Designing a minibinder for RNA exonuclease 4

A loop phenylalanine, with charged residues nearby, marks this site on the exonuclease domain of Xenopus laevis RNA exonuclease 4. Every structure and binding effect described here is computed, and none is measured.

Target sequence: TVAMDCEMVGVGMDGEESILARVSIVNLFGKCVYDKYVKPTERVTDYRTAVSGIRPEDVKKGEPFKVVQKEVSEILRGRTLVGHAVHNDLKILFLDHPKKAIRDTQKYKPFKQKVKSGRPSLKLLCEKILNVKVQTGEHCSVQDAQAAMRLY

Starting binder: GLEEIERLFAQFAREPTEENARAALREIVRARRAGEITAREYRKYLRMAKRLMRIDGFSVEVYERVLREVQ

A model of the two together, with the target as the first chain:
Amino acid sequence: TVAMDCEMVGVGMDGEESILARVSIVNLFGKCVYDKYVKPTERVTDYRTAVSGIRPEDVKKGEPFKVVQKEVSEILRGRTLVGHAVHNDLKILFLDHPKKAIRDTQKYKPFKQKVKSGRPSLKLLCEKILNVKVQTGEHCSVQDAQAAMRLY
Amino acid sequence: GLEEIERLFAQFAREPTEENARAALREIVRARRAGEITAREYRKYLRMAKRLMRIDGFSVEVYERVLREVQ
């Protein structure tokens, strides 16, 4: 079992399109087993640093997208994948994963019922279920993956 | 719908052939015509398909030709 979280940056006019900029994976014990910045495949028009924590220097030396995609695919193969709204992360990686092997904290009905939200944020779940505050500033994909694993 | 489009993207990423690109583009067009995705989603997924094809070495001319074939 592993938990994954991604950070994205904006491309295209107005920075509204997203591409992958960082992927972090932690094991069942919360130990980070993968953490890579990804070299942009297009010109970045909005680093979204206030949320993503990504700066130009971080991705300048990032790994090529196809390398990260293959490495992540291999880590996920045969494992239960934990995450928050993790379908979005799989989409930006252009990966699939067996539906039965996905544990998405945003879609888990008991959590949605307890916090009375159809699409609770990771921040809300951590506050209401774990009694901890996360994402108090820039997001960190390692911390967010750890948070998703704790909710698991 | 969106789930099938994303599955076909993953298939193309695993095996980047023109045939697999065609399958993804065909589903995007079909889903739009069937009302399963909005015009905004349609444009978004076409841009994603173009991006993915370019990453795997397909020219813009190939993208445009395959898209024209499925429309």

The 71-residue binder meets the target through helices 1 and 3. Each round makes one or two swaps in the running best, initially the starting binder, and is judged against it.

Problem: Round 1 changes phenylalanine 9 to leucine in helix 1 and leucine 52 to alanine in helix 3. Both original residues rest against target Phe94. What does shrinking them do?

Solution: The pair is computed to be favorable and becomes the running best. Both smaller residues still reach Phe94, perhaps with less crowding, though neither can be credited alone.

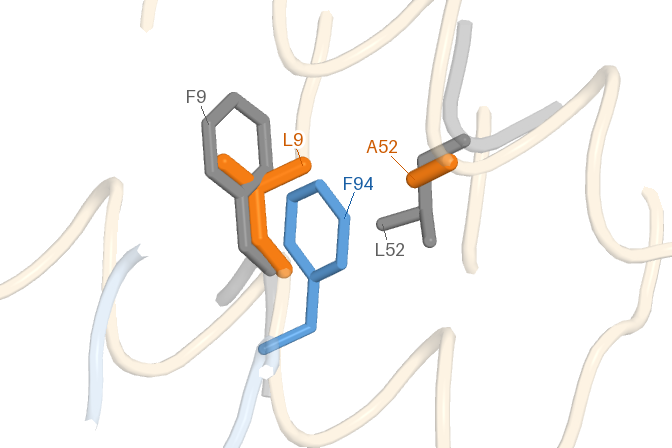
Phenylalanine 9 to leucine and leucine 52 to alanine, with old side chains gray, new ones orange and target Phe94 blue. Throughout, dashed lines are the polar contacts of just the one model drawn; only those that persist from model to model count as bonds in the text.

Problem: Round 2 takes alanine 10 to isoleucine and alanine 52 to tyrosine. The first alanine touches target Leu95 and Asp96, the second Phe94. How does added bulk fare?

Solution: It is computed to be strongly unfavorable, and the binder cannot be placed reliably. Either side chain might crowd the target loop.

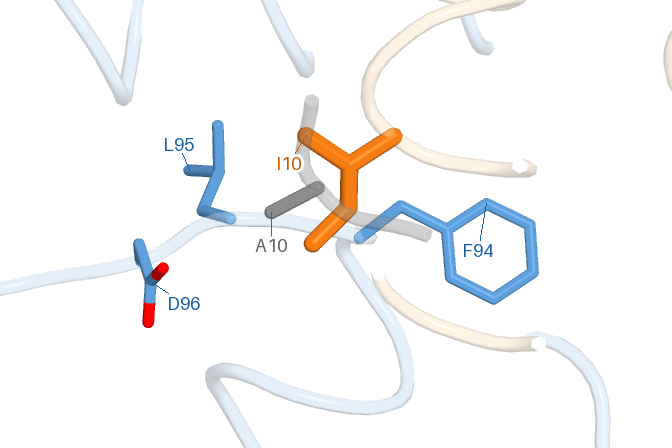
Alanine 10 to isoleucine, near target Phe94, Leu95 and Asp96.

Problem: What about alanine 52 to methionine alone, against target Phe94?

Solution: This swap is computed to be very unfavorable, leaving no trustworthy binding arrangement. Position 52 appears to have little spare room.

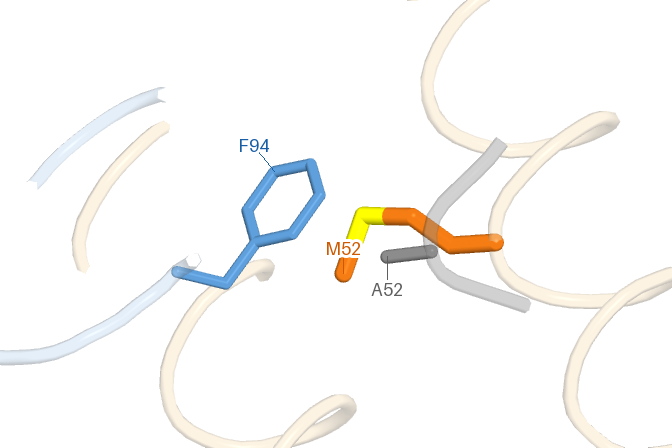
Alanine 52 to methionine, beside target Phe94.

Problem: Binder Ala13 makes a backbone hydrogen bond to target Lys66, while binder Arg54 grazes target Thr41 and Glu42. What follows from changing alanine 13 to tyrosine and arginine 54 to glycine?

Solution: Together they are computed to be highly unfavorable, with the binder's placement uncertain. The ring may not fit, or glycine may loosen helix 3.

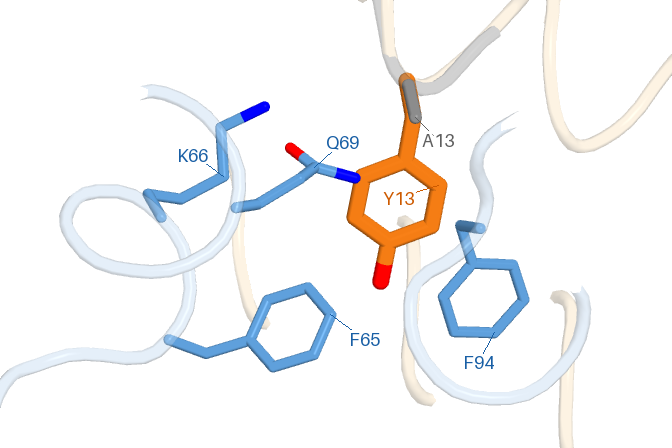
Alanine 13 to tyrosine, among target Phe65, Lys66, Gln69 and Phe94.

Problem: Round 5 changes glutamate 3 to aspartate, at a salt bridge with target Lys99, and alanine 10 to glycine, against target Leu95 and Asp96. What does this trimming do?

Solution: The result is computed to be unfavorable, and no dependable complex emerges. Shorter reach or a more flexible helix 1 could be responsible.

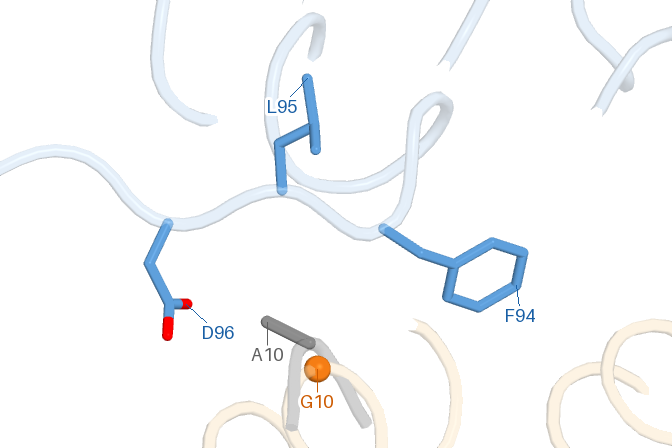
Alanine 10 to glycine, near target Phe94, Leu95 and Asp96.

Problem: Binder Glu6 hydrogen-bonds to target His87 and lies against target Lys91. What happens on reversing its charge, glutamate 6 to arginine?

Solution: The effect is computed to be about neutral, so the running best stays. Arginine only brushes Lys91, suggesting that the glutamate's contacts bring little net benefit.

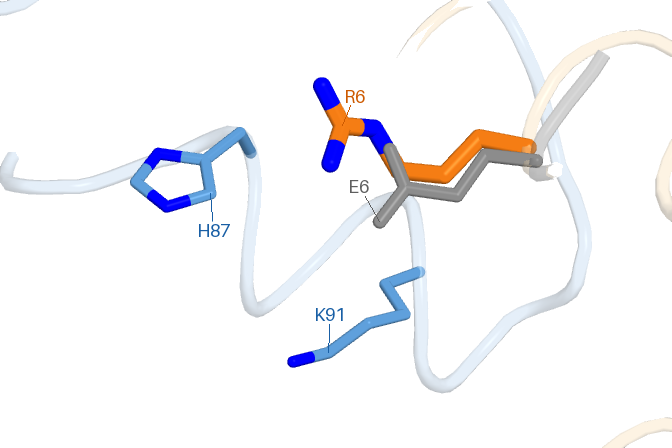
Glutamate 6 to arginine, with target His87 and Lys91.

Problem: In helix 3, binder Tyr45 also leans on target Lys91. How does tyrosine 45 to glutamate fare?

Solution: Computed to be strongly favorable, this swap joins the running best. The glutamate makes scant contact with Lys91, so direct contacts do not explain the gain. Longer-range attraction to the positive lysine may contribute.

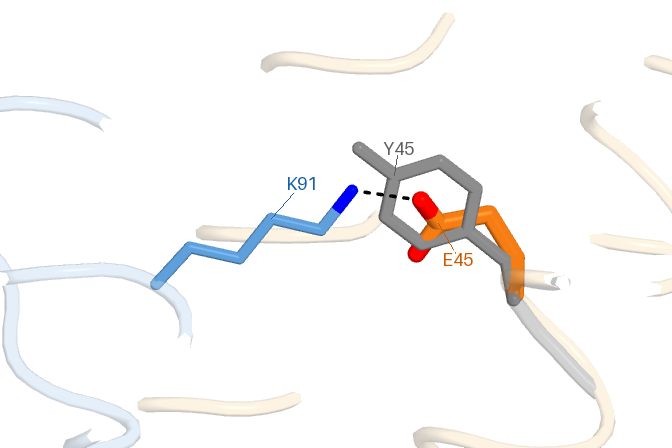
Tyrosine 45 to glutamate, beside target Lys91.

Problem: Round 8 combines alanine 10 to methionine, against target Leu95 and Asp96, with isoleucine 55 to lysine, against target Thr41, Phe65 and Lys66. What would you expect?

Solution: The combination is computed to be very unfavorable, and its binding geometry is unresolved. Methionine may be too large, or the new lysine may repel target Lys66.

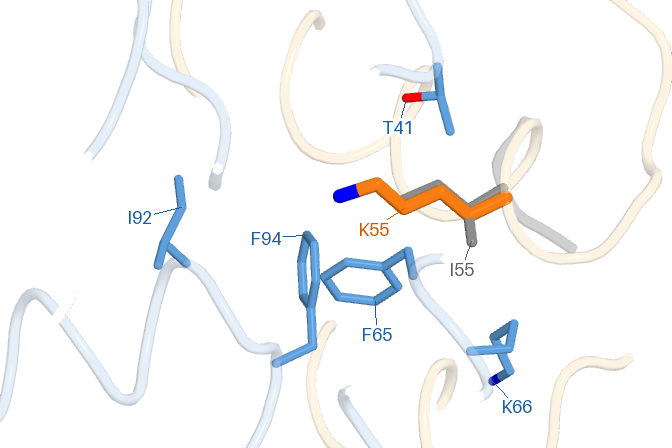
Isoleucine 55 to lysine, near target Thr41, Phe65 and Lys66.

Problem: Binder Leu9 touches target Phe94, while binder Arg51 lies along target Ile19 and forms salt bridges with Glu17 and Glu42. What comes of leucine 9 to lysine with arginine 51 to methionine?

Solution: This pair is computed to be sharply unfavorable, yielding no convincing complex. Plausible costs are a charge beside the aromatic ring and the removal of one near the target's glutamates.

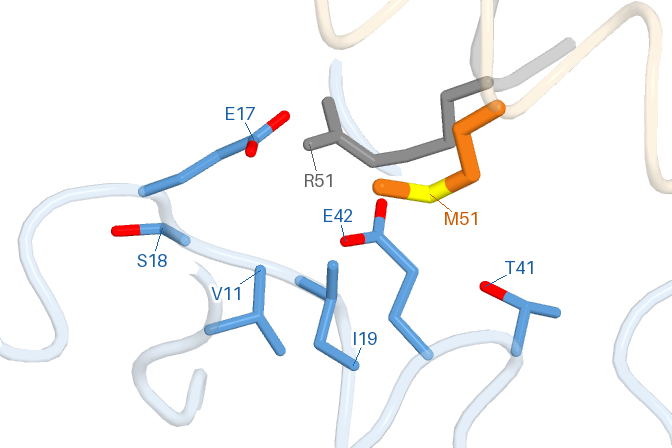
Arginine 51 to methionine, near target Glu17, Ile19 and Glu42.

Problem: Round 10 changes alanine 10 to phenylalanine, against target Leu95 and Asp96, and arginine 47 to lysine, at a salt bridge with target Glu17. Which way does it go?

Solution: It is computed to be strongly unfavorable. Lysine keeps the bridge and the new ring also reaches target Phe94, but binder Leu9 loses Phe94. The salt bridges from binder Glu6 and Arg14 to target Lys91 and Asp96 also disappear. The ring may be displacing its neighbors.

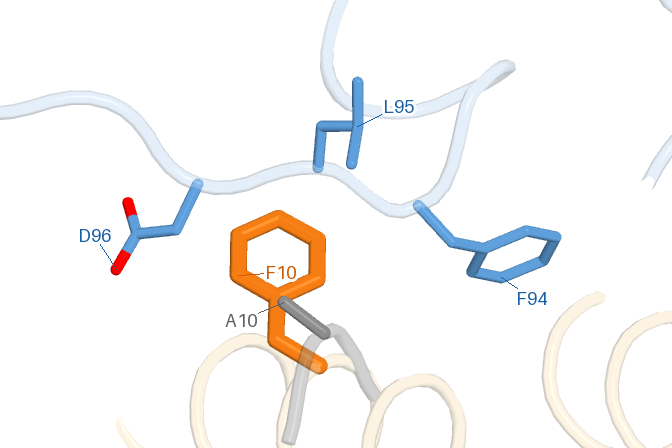
Alanine 10 to phenylalanine, with target Phe94, Leu95 and Asp96.

Problem: Binder Ile55 nestles against target Thr41, Phe65 and Lys66. What does isoleucine 55 to arginine do by itself?

Solution: The swap is computed to be highly unfavorable. Only the Phe65 contact survives, suggesting that this spot prefers a compact hydrophobic group to a long, positive one.

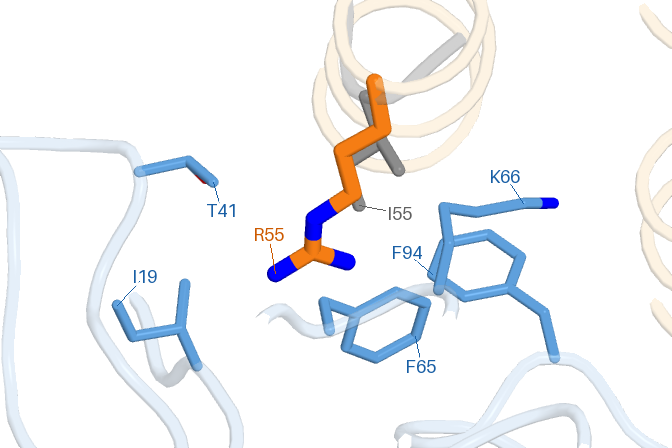
Isoleucine 55 to arginine, near target Thr41, Phe65 and Lys66.

Problem: Binder Lys44 sits close to another positive charge, target Lys91. What is the effect of lysine 44 to histidine?

Solution: It is computed to be roughly neutral and is not kept. Histidine just skims target Glu17 and Lys91, and the original repulsion probably costs little.

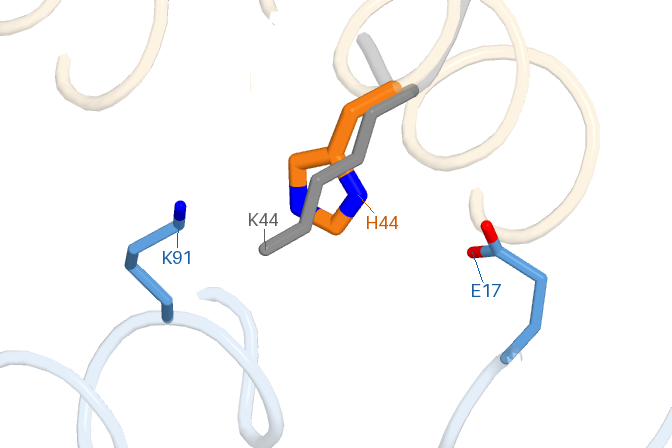
Lysine 44 to histidine, with target Glu17 and Lys91.

Problem: Round 13 changes arginine 51 to tyrosine, where the arginine pairs with target Glu17 and Glu42 and touches Ile19. How does a ring compare?

Solution: Tyrosine is computed to be unfavorable. It contacts target Ile19, Phe65, Ile92 and Phe94 and hydrogen-bonds to the Leu20 backbone. However, both salt bridges go, as do binder Arg47's bridge and binder Ala10's loop contacts. The new packing apparently cannot repay those losses.

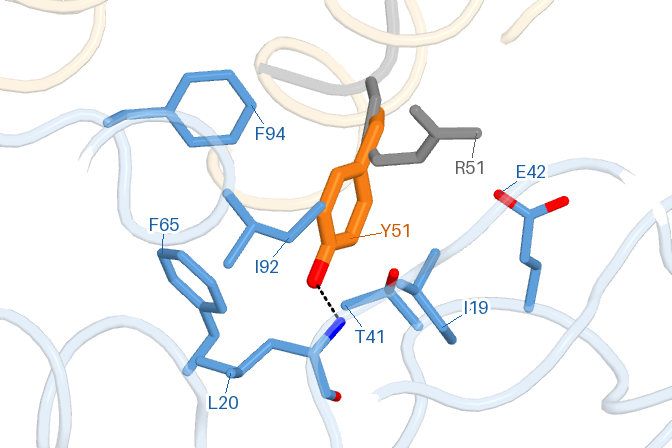
Arginine 51 to tyrosine, among target Ile19, Leu20, Phe65, Ile92 and Phe94.

Problem: Binder Met48 lies across target Lys91, Ile92 and Phe94. What about methionine 48 to arginine?

Solution: This change is computed to be unfavorable. Arginine hydrogen-bonds to the Lys91 backbone but loses Ile92, and binder Glu6 gives up its polar links to target His87 and Lys91. An uncharged, hydrophobic chain seems to suit this patch better.

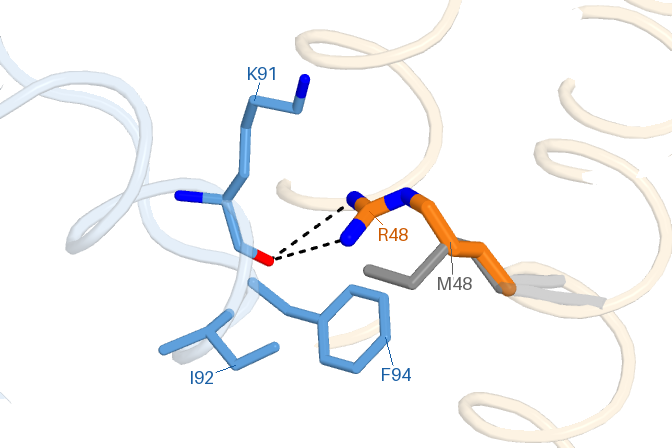
Methionine 48 to arginine, with target Lys91, Ile92 and Phe94.

Problem: Round 15 changes alanine 13 to glutamate, at the backbone hydrogen bond to target Lys66. How does an acid fare here?

Solution: The outcome is computed to be very unfavorable, with no reliable docking. As with tyrosine, space may be the limit, despite the opposite charge nearby.

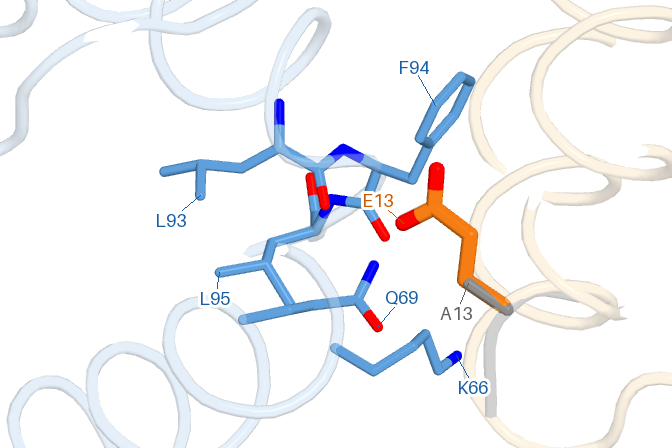
Alanine 13 to glutamate, overlaid on the earlier design's pose near target Lys66, Gln69 and Phe94.

Problem: What does arginine 51 to histidine do, where the arginine meets target Glu17, Ile19 and Glu42?

Solution: Histidine is computed to be unfavorable. It touches target Ile19 and Phe94 but bridges neither glutamate, although binder Arg54 picks up Glu42. Arginine's reach and charge probably both matter at position 51.

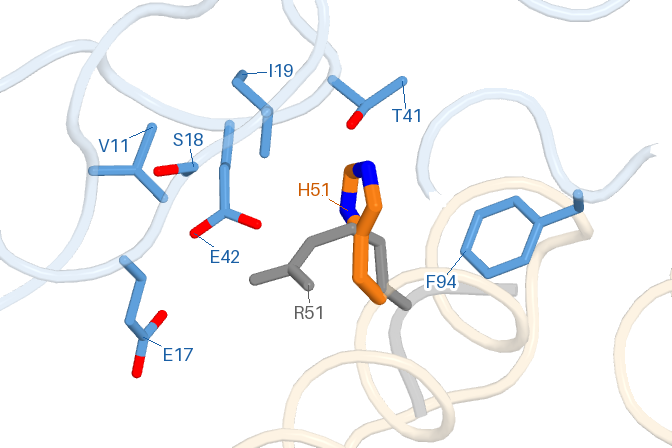
Arginine 51 to histidine, near target Glu17, Ile19, Glu42 and Phe94.

Problem: In the running best, binder Glu6 hydrogen-bonds to target His87 and forms a salt bridge with Lys91. What follows from glutamate 6 to serine?

Solution: The swap is computed to be favorable and is carried forward. Serine hydrogen-bonds to Lys91, which is no longer close to binder Lys44, while binder Asp56 loses some contact with target Lys66. A short polar group may let Lys91 settle more comfortably.

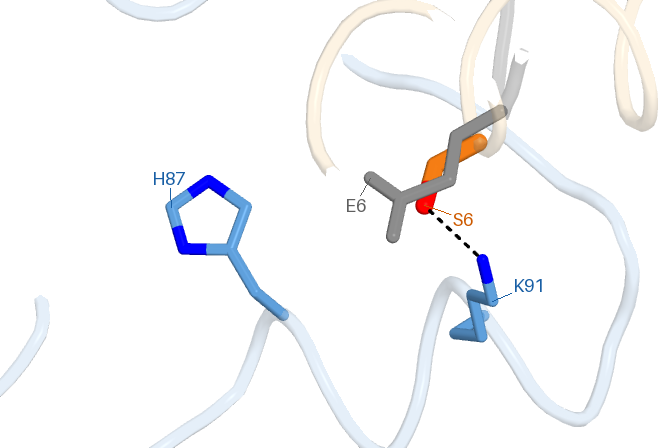
Glutamate 6 to serine, with target His87 and Lys91.

Problem: Target Lys91 now has a hydrogen bond with binder Ser6 and a salt bridge with binder Glu45. What happens with serine 6 to aspartate and glutamate 45 to glycine?

Solution: Jointly they are computed to be strongly unfavorable. Aspartate bridges to Lys91, but glycine makes no lasting contact, the binder shifts, and its Arg51 no longer rests against target Glu42. Losing the glutamate or loosening helix 3 may contribute.

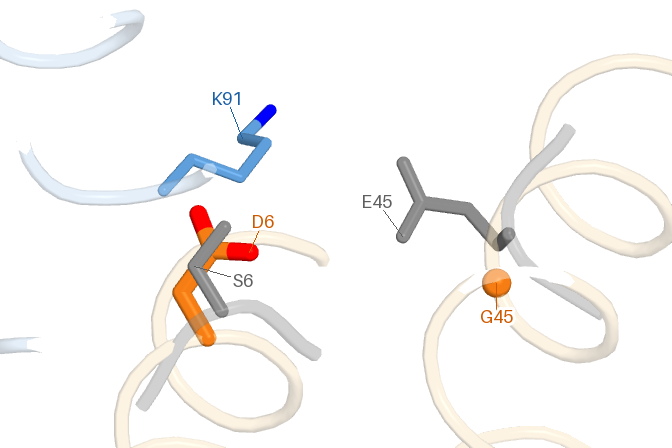
Serine 6 to aspartate and glutamate 45 to glycine, around target Lys91.

Problem: Round 19 pairs serine 6 to aspartate, at the hydrogen bond with target Lys91, with alanine 21 to glycine, a helix 2 position lacking consistent target contact. How does it fare?

Solution: The variant is computed to be unfavorable. Aspartate again bridges to Lys91, and glycine stays off the interface. Either the acid fits less well than serine or glycine may weaken the fold; the pair cannot separate these possibilities.

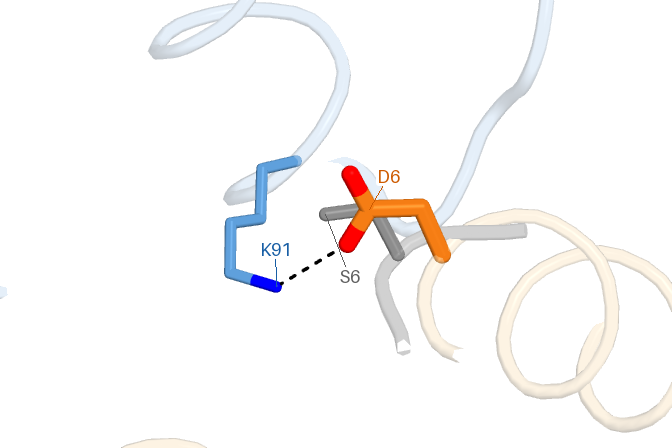
Serine 6 to aspartate, beside target Lys91.

The overall best comes from round 17 and carries binder Ser6, Leu9, Glu45 and Ala52. Relative to the start, it is computed to be strongly favorable, with a confidently predicted interface.

Final binder: GLEEISRLLAQFAREPTEENARAALREIVRARRAGEITAREYRKELRMAKRAMRIDGFSVEVYERVLREVQ

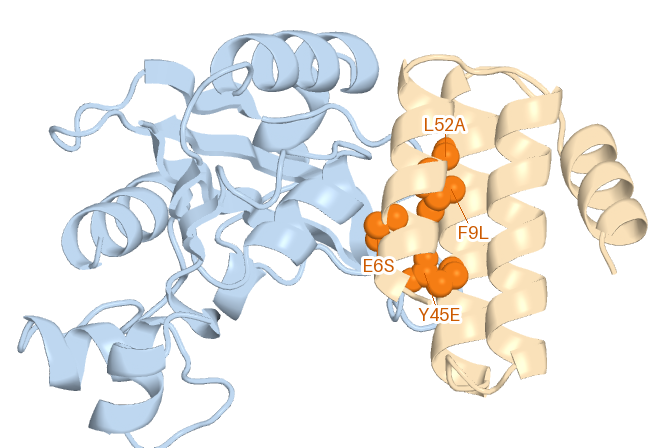
The final complex, with the target pale blue, the binder pale orange and side chains that differ from the start as orange spheres.

The predictions favor modest hydrophobic side chains around target Phe94: binder Leu9, Met48 and a small Ala52, with Ile55 against target Thr41, Phe65 and Lys66. They also favor alanine at binder positions 10 and 13, although position 10 is only tested in pairs.

Around this center, the preferred design offers polar partners. Binder Glu45 and Ser6 meet target Lys91, and binder Arg47 and Arg51 meet target Glu17 and Glu42. Binder Glu3, Arg14 and Asp56 add salt bridges to target Lys99, Asp96 and Lys66, respectively.

For predicted binding, avoid bulk at binder positions 10, 13 and 52, positive charge at 48 and 55, and rings in place of Arg51. Treat glycine in the helices cautiously too, since every pair that introduces it is computed to be unfavorable.